# Redesigning a Helical Minibinder Against a Flavodoxin Reductase Domain, Swap by Swap

The target is a flavodoxin reductase (ferredoxin-NADPH reductase) family 1 protein from Actinomycetes, possibly only one domain of it.

Target sequence: MAGWPRGSLHLERFEAKVLGPPVWTEPFEVDLMMSGLTVTVPPERSILDVVEEAGAVVPSSCRVGTCGTCEVAVIDGEVEHRDSVLSPEEQDANRSMMVCVSRAACGRITLEL

Starting binder sequence: NHREELLKRITLESAKESARFSAEILIRKVRRADMSDEEILEDLYITLERFLKLALLALPKKKDRKKFKKFLKTLEKETKKIIKKIRN

Every structure and every outcome described here was computed by a model; none was measured in a laboratory.

## E17R, F21R, K29M and I46K

The first variant changed three positions on the binder's helix 2 and one on helix 3. In the template, E17 came only marginally near target R95, while F21 lay against A73, R95 and S96 of the target. K29 hydrogen-bonded to the target backbone at T69 and E71, and I46 sat against V57 and P59.

In the event of these four swaps together, affinity for the target was predicted to decrease, and the template stayed as it was. The variant's modelled pose was too uncertain for any new contact to be read. One likely factor is charge: R17 and R21 would both bring positive charge toward target R95. The four effects cannot be separated.

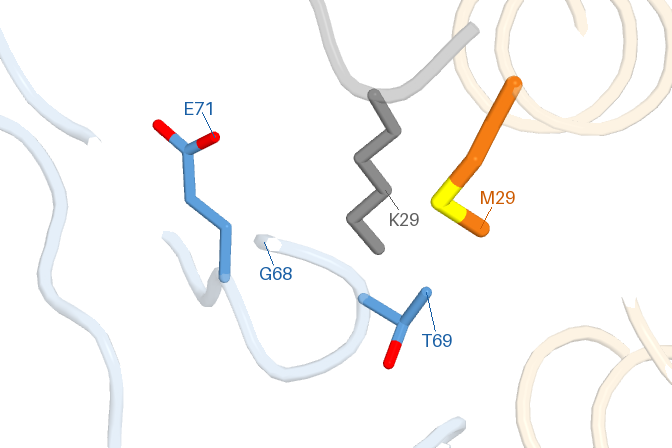
Close-up of K29M laid onto the earlier design's pose, with the old side chain in gray, the new one in orange and target residues G68, T69 and E71 in blue. The close-ups each come from a single predicted structure, whose polar contacts are dashed; the description keeps to bonds found in a majority of the models.

## I10F, E17P, F21T and K29E

This variant revisited E17, F21 and K29, whose contacts were those just described, and added I10, a loop residue that only grazed target M33.

Carrying these swaps, the binder was expected to attach to the target less firmly, so the template was again kept. The model did not settle on a dependable placement, and the new side chains have no contacts to report. K29E probably hurt, since it reverses the charge beside target E71, but proline within helix 2 may have done harm too.

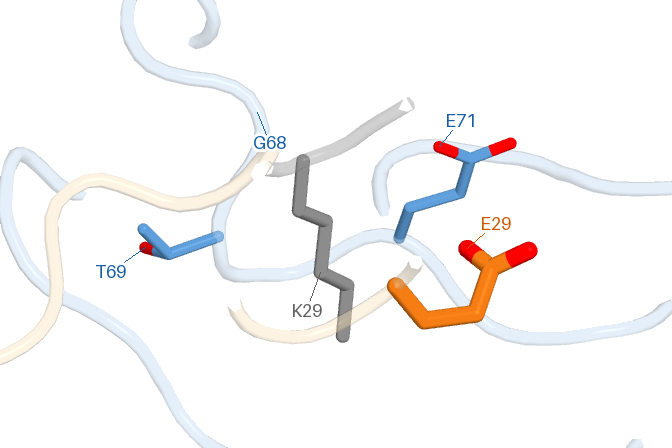
Close-up of K29E laid onto the earlier design's pose, with target residues G68, T69 and E71.

## E17K, I25E, K29H and I46K

Here I25 on helix 2 was changed for the first time. It had rested against target E71 and A73. The other three positions, E17, K29 and I46, still had the contacts given for the first variant.

When these four swaps were put into the binder, predicted affinity for the target fell, and the template did not change. Once more the interface could not be modelled with confidence. I25E is a plausible contributor, because it replaces a nonpolar side chain with an acid next to the acidic E71 of the target.

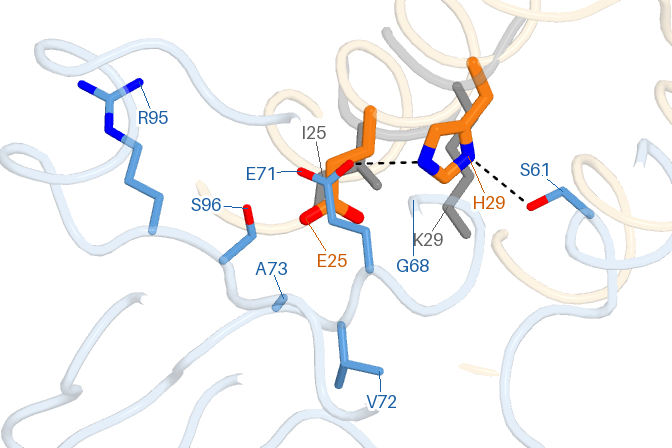
Close-up of K29H and I25E, with target residues including G68, E71, V72, A73, R95 and S96.

## D43E

This was a single swap on helix 3. D43 had sat against target P59.

According to the prediction, D43E made the binder no better or worse at holding the target, and D43 was retained. E43 kept the contact with P59. Elsewhere, R20 no longer lay near the like-charged R95 of the target, and R32 lost its salt bridge with target E90. Aspartate and glutamate share a charge and differ little in size, which fits the small effect.

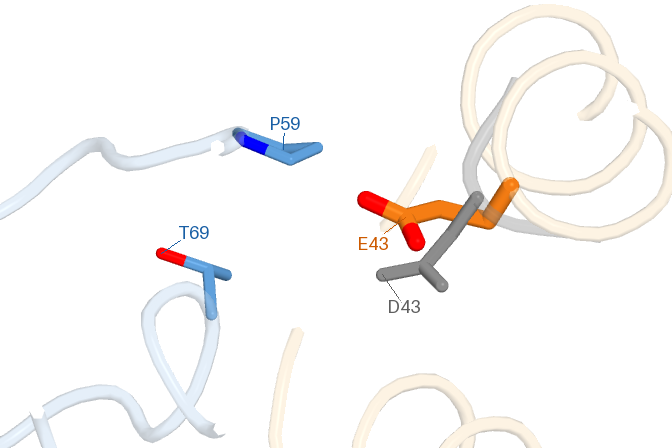
Close-up of D43E, with target residues P59 and T69.

## S22Q, I25L, K29Q and D43I

In the template, S22 hydrogen-bonded to target E112, I25 lay against E71 and A73, K29 bonded to the backbone of T69 and E71, and D43 touched P59.

With the binder taking on all four swaps, its engagement with the target was predicted to be impaired, and none was carried forward. The pose was again unreliable. Glutamine at 29 is polar but shorter than lysine and uncharged, so it may not have replaced lysine's contacts. That remains a guess, as three other positions changed with it.

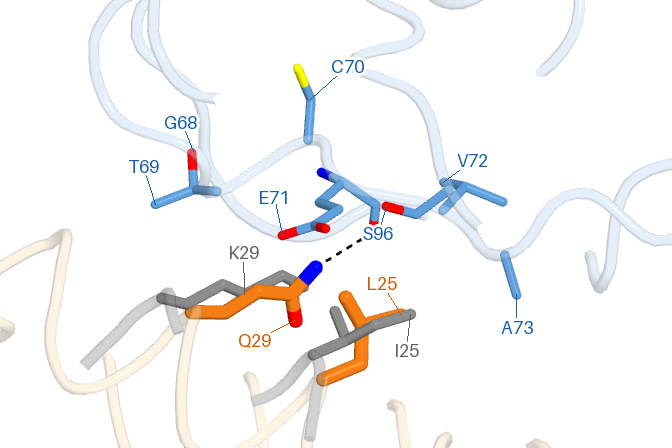
Close-up of K29Q and I25L, with target residues including T69, E71, V72, A73 and S96.

## F21W, I25E, R28H and D43R

F21, I25 and D43 had the contacts already described. R28, also on helix 2, formed salt bridges with target E71 and E90 and a hydrogen bond to S96.

Carrying these swaps, the complex with the target appeared less stable than the running best in the prediction, so the template stood. No trustworthy contacts emerged for the new residues. The swaps probably weakened the charge match around target E71, with I25E adding an acid and R28H giving up arginine's full positive charge. F21W kept an aromatic ring, but its own effect is hidden by the others.

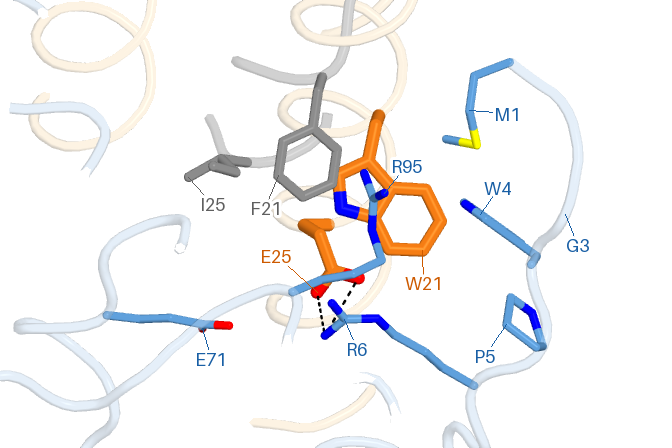
Close-up of F21W and I25E, with target residues including W4, R6, E71 and R95.

## L6Y

This variant made one swap on helix 1, where L6 had rested against target M33.

In the event of L6Y, affinity for the target was predicted to increase, and by a large margin. The variant became the new template. Y6 kept M33 and also reached target I75, while F51 on helix 3 now touched target M34 and E112. There were losses as well: H2 gave up its hydrogen bond to D76, L7 its contact with M33, and S18 its hydrogen bond to E112. The larger, aromatic tyrosine probably covered more of the nonpolar surface than leucine could.

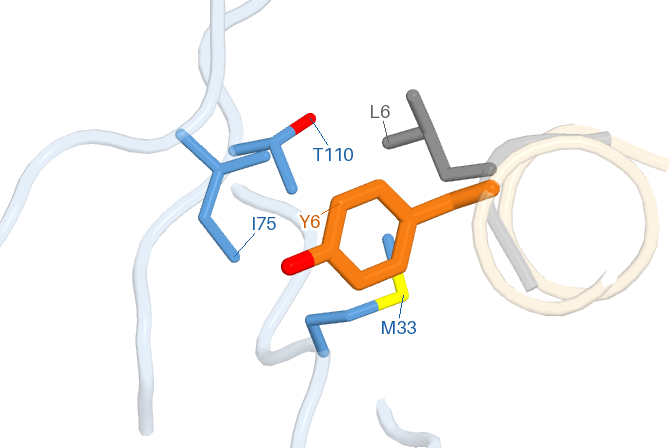
Close-up of L6Y, with target residues M33, I75 and T110.

## F21Q, R32S, R50Y and F51Y

In the new template, F21 lay against A73, R95 and S96 of the target. R32 held a salt bridge with E71 and rested on V85, R50 touched M34 and hydrogen-bonded to the backbone of V57, and F51 sat against M34 and E112.

Carrying these four swaps, the binder was predicted to attach to the target far less firmly, and the L6Y template was kept. The modelled interface was no longer dependable. R32S removed a positive charge that had faced an acid, a likely part of the loss, though the other three swaps may share it.

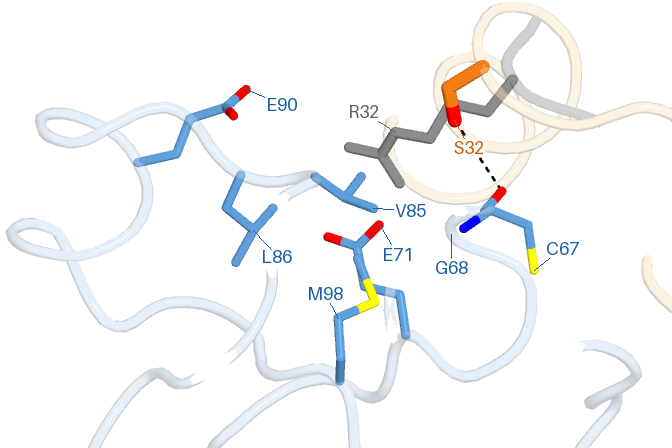
Close-up of R32S, with target residues including C67, E71, V85 and E90.

## E17D

E17, tested alone here, formed a salt bridge with target R95 in the current template.

When E17D was put into the binder, predicted affinity for the target held about level, and the swap was not adopted. D17 had no lasting contact with the target, while R28 gained a salt bridge with target E90. Aspartate is one carbon shorter than glutamate, which may explain the lost contact with R95. That salt bridge seems to have contributed little overall.

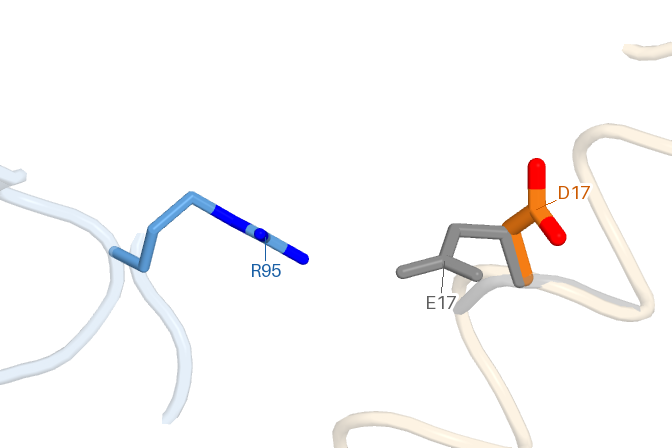
Close-up of E17D, with target residue R95.

## S18V, R32Y, F51Y and L54I

S18 was only marginally near target E112. R32 paired with E71 and lay on V85, F51 touched M34 and E112, and L54 on helix 3 sat against M34.

According to the prediction, these swaps together made the binder much worse at holding the target, and the template remained unchanged. This time the contacts could be read, and many survived. V18 stayed near E112, I54 stayed on M34, and Y51 kept both of its neighbors while adding a hydrogen bond to E112. Y32 touched G68 and V85 but had no salt bridge with E71. The missing charge at 32 is the clearest candidate, though it hardly accounts for so large a drop.

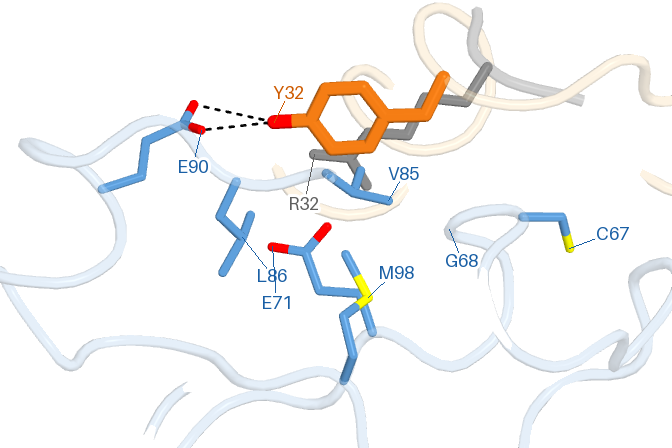
Close-up of R32Y, with target residues including G68, E71, V85 and E90.

## R3Q

R3 on helix 1 hydrogen-bonded to the backbone of target M33 and rested against M33 and G36.

With the binder taking on R3Q alone, its engagement with the target was predicted to be severely impaired, and R3 was kept. The pose became too uncertain to show what Q3 would touch. Glutamine can still hydrogen-bond, and the contacts do not explain why this one swap cost so much.

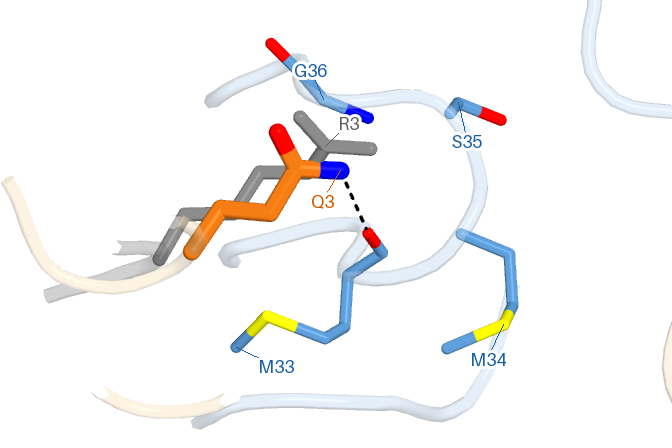
Close-up of R3Q, with target residues M33, M34, S35 and G36.

## A15L

A15 on helix 2 had no lasting contact with the target.

Carrying A15L, the complex with the target appeared about as stable as the running best in the prediction, and the template was left alone. L15 made no lasting contact either. A swap that meets nothing on the target would be expected to matter little.

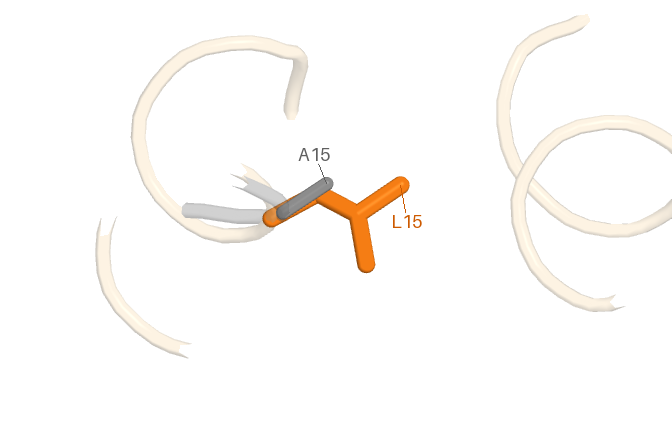
Close-up of A15L, with no target residue close enough to be drawn.

## R31Y, R32T, E39N and D43L

R31 and E39 had no steady contact with the target. R32 paired with E71 and lay on V85, and D43 sat against P59.

In the event of these four swaps, affinity for the target was predicted to decrease sharply, so none was carried forward. No reliable interface was modelled. R32T again took away the positive charge facing target E71, which is the likeliest single cause, but the combination does not prove it.

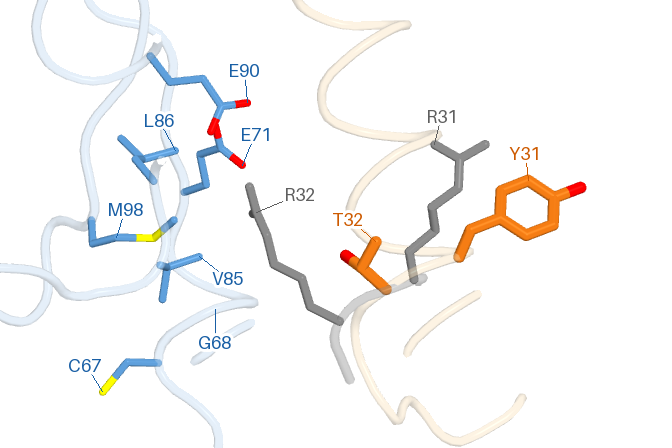
Close-up of R32T and R31Y, with target residues including C67, E71, V85 and E90.

## R32Q

This variant changed R32 by itself, with the same contacts to E71 and V85 at stake.

Carrying R32Q, the binder was expected to attach to the target less firmly, and arginine stayed. Q32 came only loosely near C67 and V85 of the target, and R28 gained a salt bridge with E90 that did not make up the difference. Glutamine is polar but neutral, so it could not form arginine's salt bridge. Here the loss belongs to position 32 alone.

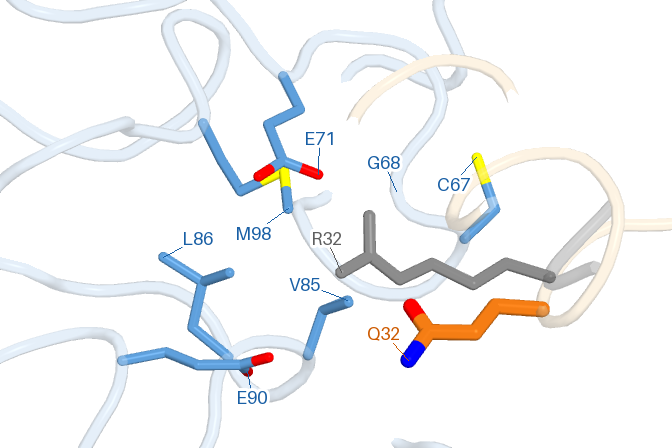
Close-up of R32Q, with target residues including C67, E71, V85 and E90.

## H2P, R3Q, S18R and S22A

H2 was only marginally near target D31, M33 and R108. R3 hydrogen-bonded to the backbone of M33 and rested on M33 and G36, S18 was near E112, and S22 hydrogen-bonded to E112.

When these four swaps were put into the binder, predicted affinity for the target rose, and the variant became the new template. P2 lay against D31, and Q3 kept the hydrogen bond to the backbone of M33 and the contact with G36. R18 formed a salt bridge with E112, while A22 merely approached that residue and R50 lost its contact with M34. The new pairing of opposite charges at R18 probably helped, but the gain belongs to the set. R3Q, so costly alone, was tolerated in this company.

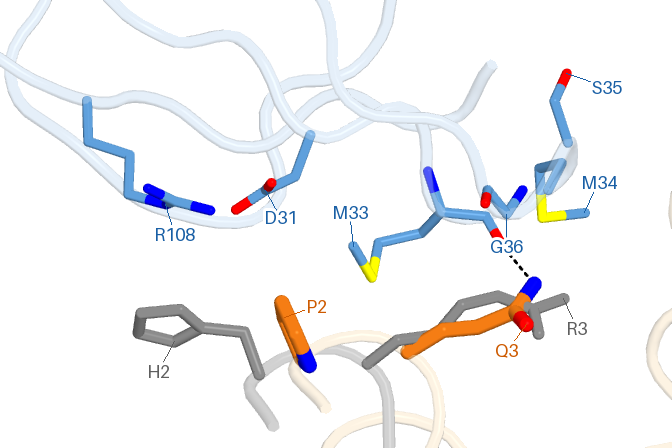
Close-up of R3Q and H2P, with target residues including D31, M33, G36 and R108.

## R32K

In this template, R32 formed salt bridges with both E71 and E90 of the target and rested on V85.

According to the prediction, R32K made the binder worse at holding the target, and R32 was retained. K32 kept the salt bridge with E90 and the contact with V85, and hydrogen-bonded to the backbone of V85, but it lost E71. I46 gained a contact with P59. Positive charge alone therefore seems insufficient here; arginine's larger charged group may be better suited to serving two acids.

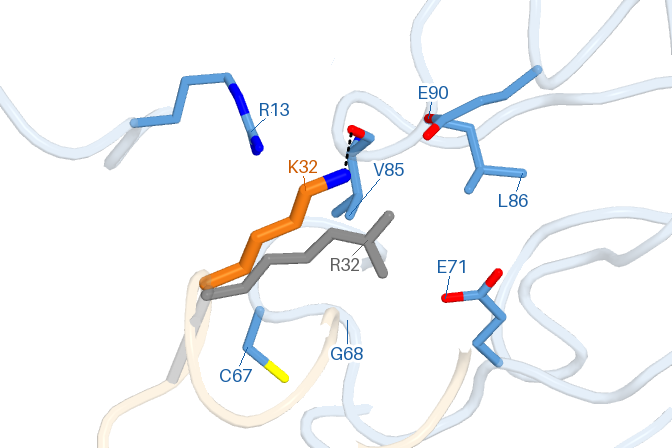
Close-up of R32K, with target residues including R13, E71, V85 and E90.

## K80L

K80 on helix 4 had no steady contact with the target.

With the binder taking on K80L, its engagement with the target was predicted to be preserved, and the swap was not adopted. L80 touched nothing on the target, and P2 lost its contact with D31. A position this far from the interface would be expected to have little influence.

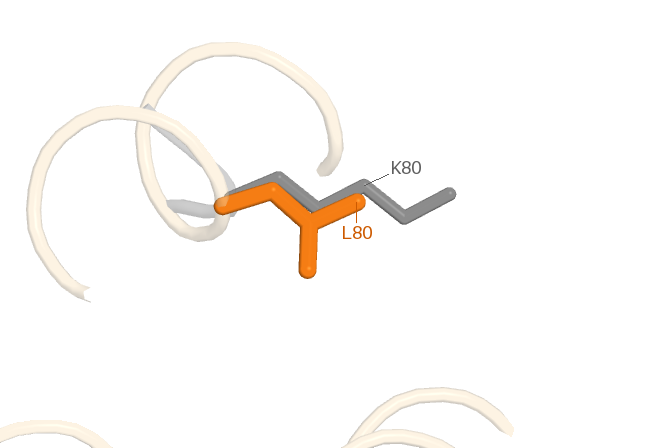
Close-up of K80L, with no target residue close enough to be drawn.

## The Best Design

The overall best was the template carrying L6Y, H2P, R3Q, S18R and S22A, predicted to be far better than the start. Whether it really binds is unknown.

Final binder sequence: NPQEEYLKRITLESAKERARFAAEILIRKVRRADMSDEEILEDLYITLERFLKLALLALPKKKDRKKFKKFLKTLEKETKKIIKKIRN

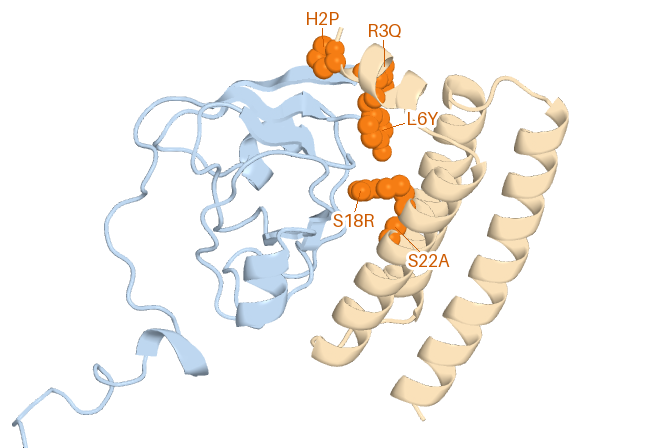
The whole final complex, with the target in pale blue, the binder in pale orange and the side chains that differ from the start as orange spheres.

## What This Target Wants from a Binder

The predictions favor a large aromatic side chain at binder position 6, where tyrosine covers target M33 and I75. They also favor arginine at 32, facing the acids E71 and E90 beside V85. Serine, threonine, tyrosine, glutamine and lysine were all tried there, and every variant scored worse, with glutamine and lysine tested alone.

The rest of helix 2 calls for more caution. Nonpolar I25, aromatic F21 and positively charged K29 and R28 belong to the best design, and every variant that altered them fared worse, but always in combination. Keeping them, and keeping acids away from target E71, is the safer course. Arginine at 18 suits target E112, though its share of the gain is unproven.

On helix 3, position 43 accepts either acid against P59, while F51 and L54 cover M34. Position 3 depends on its surroundings: glutamine failed alone but worked alongside H2P, S18R and S22A. Swaps at 15 and 80, away from the target, offer little.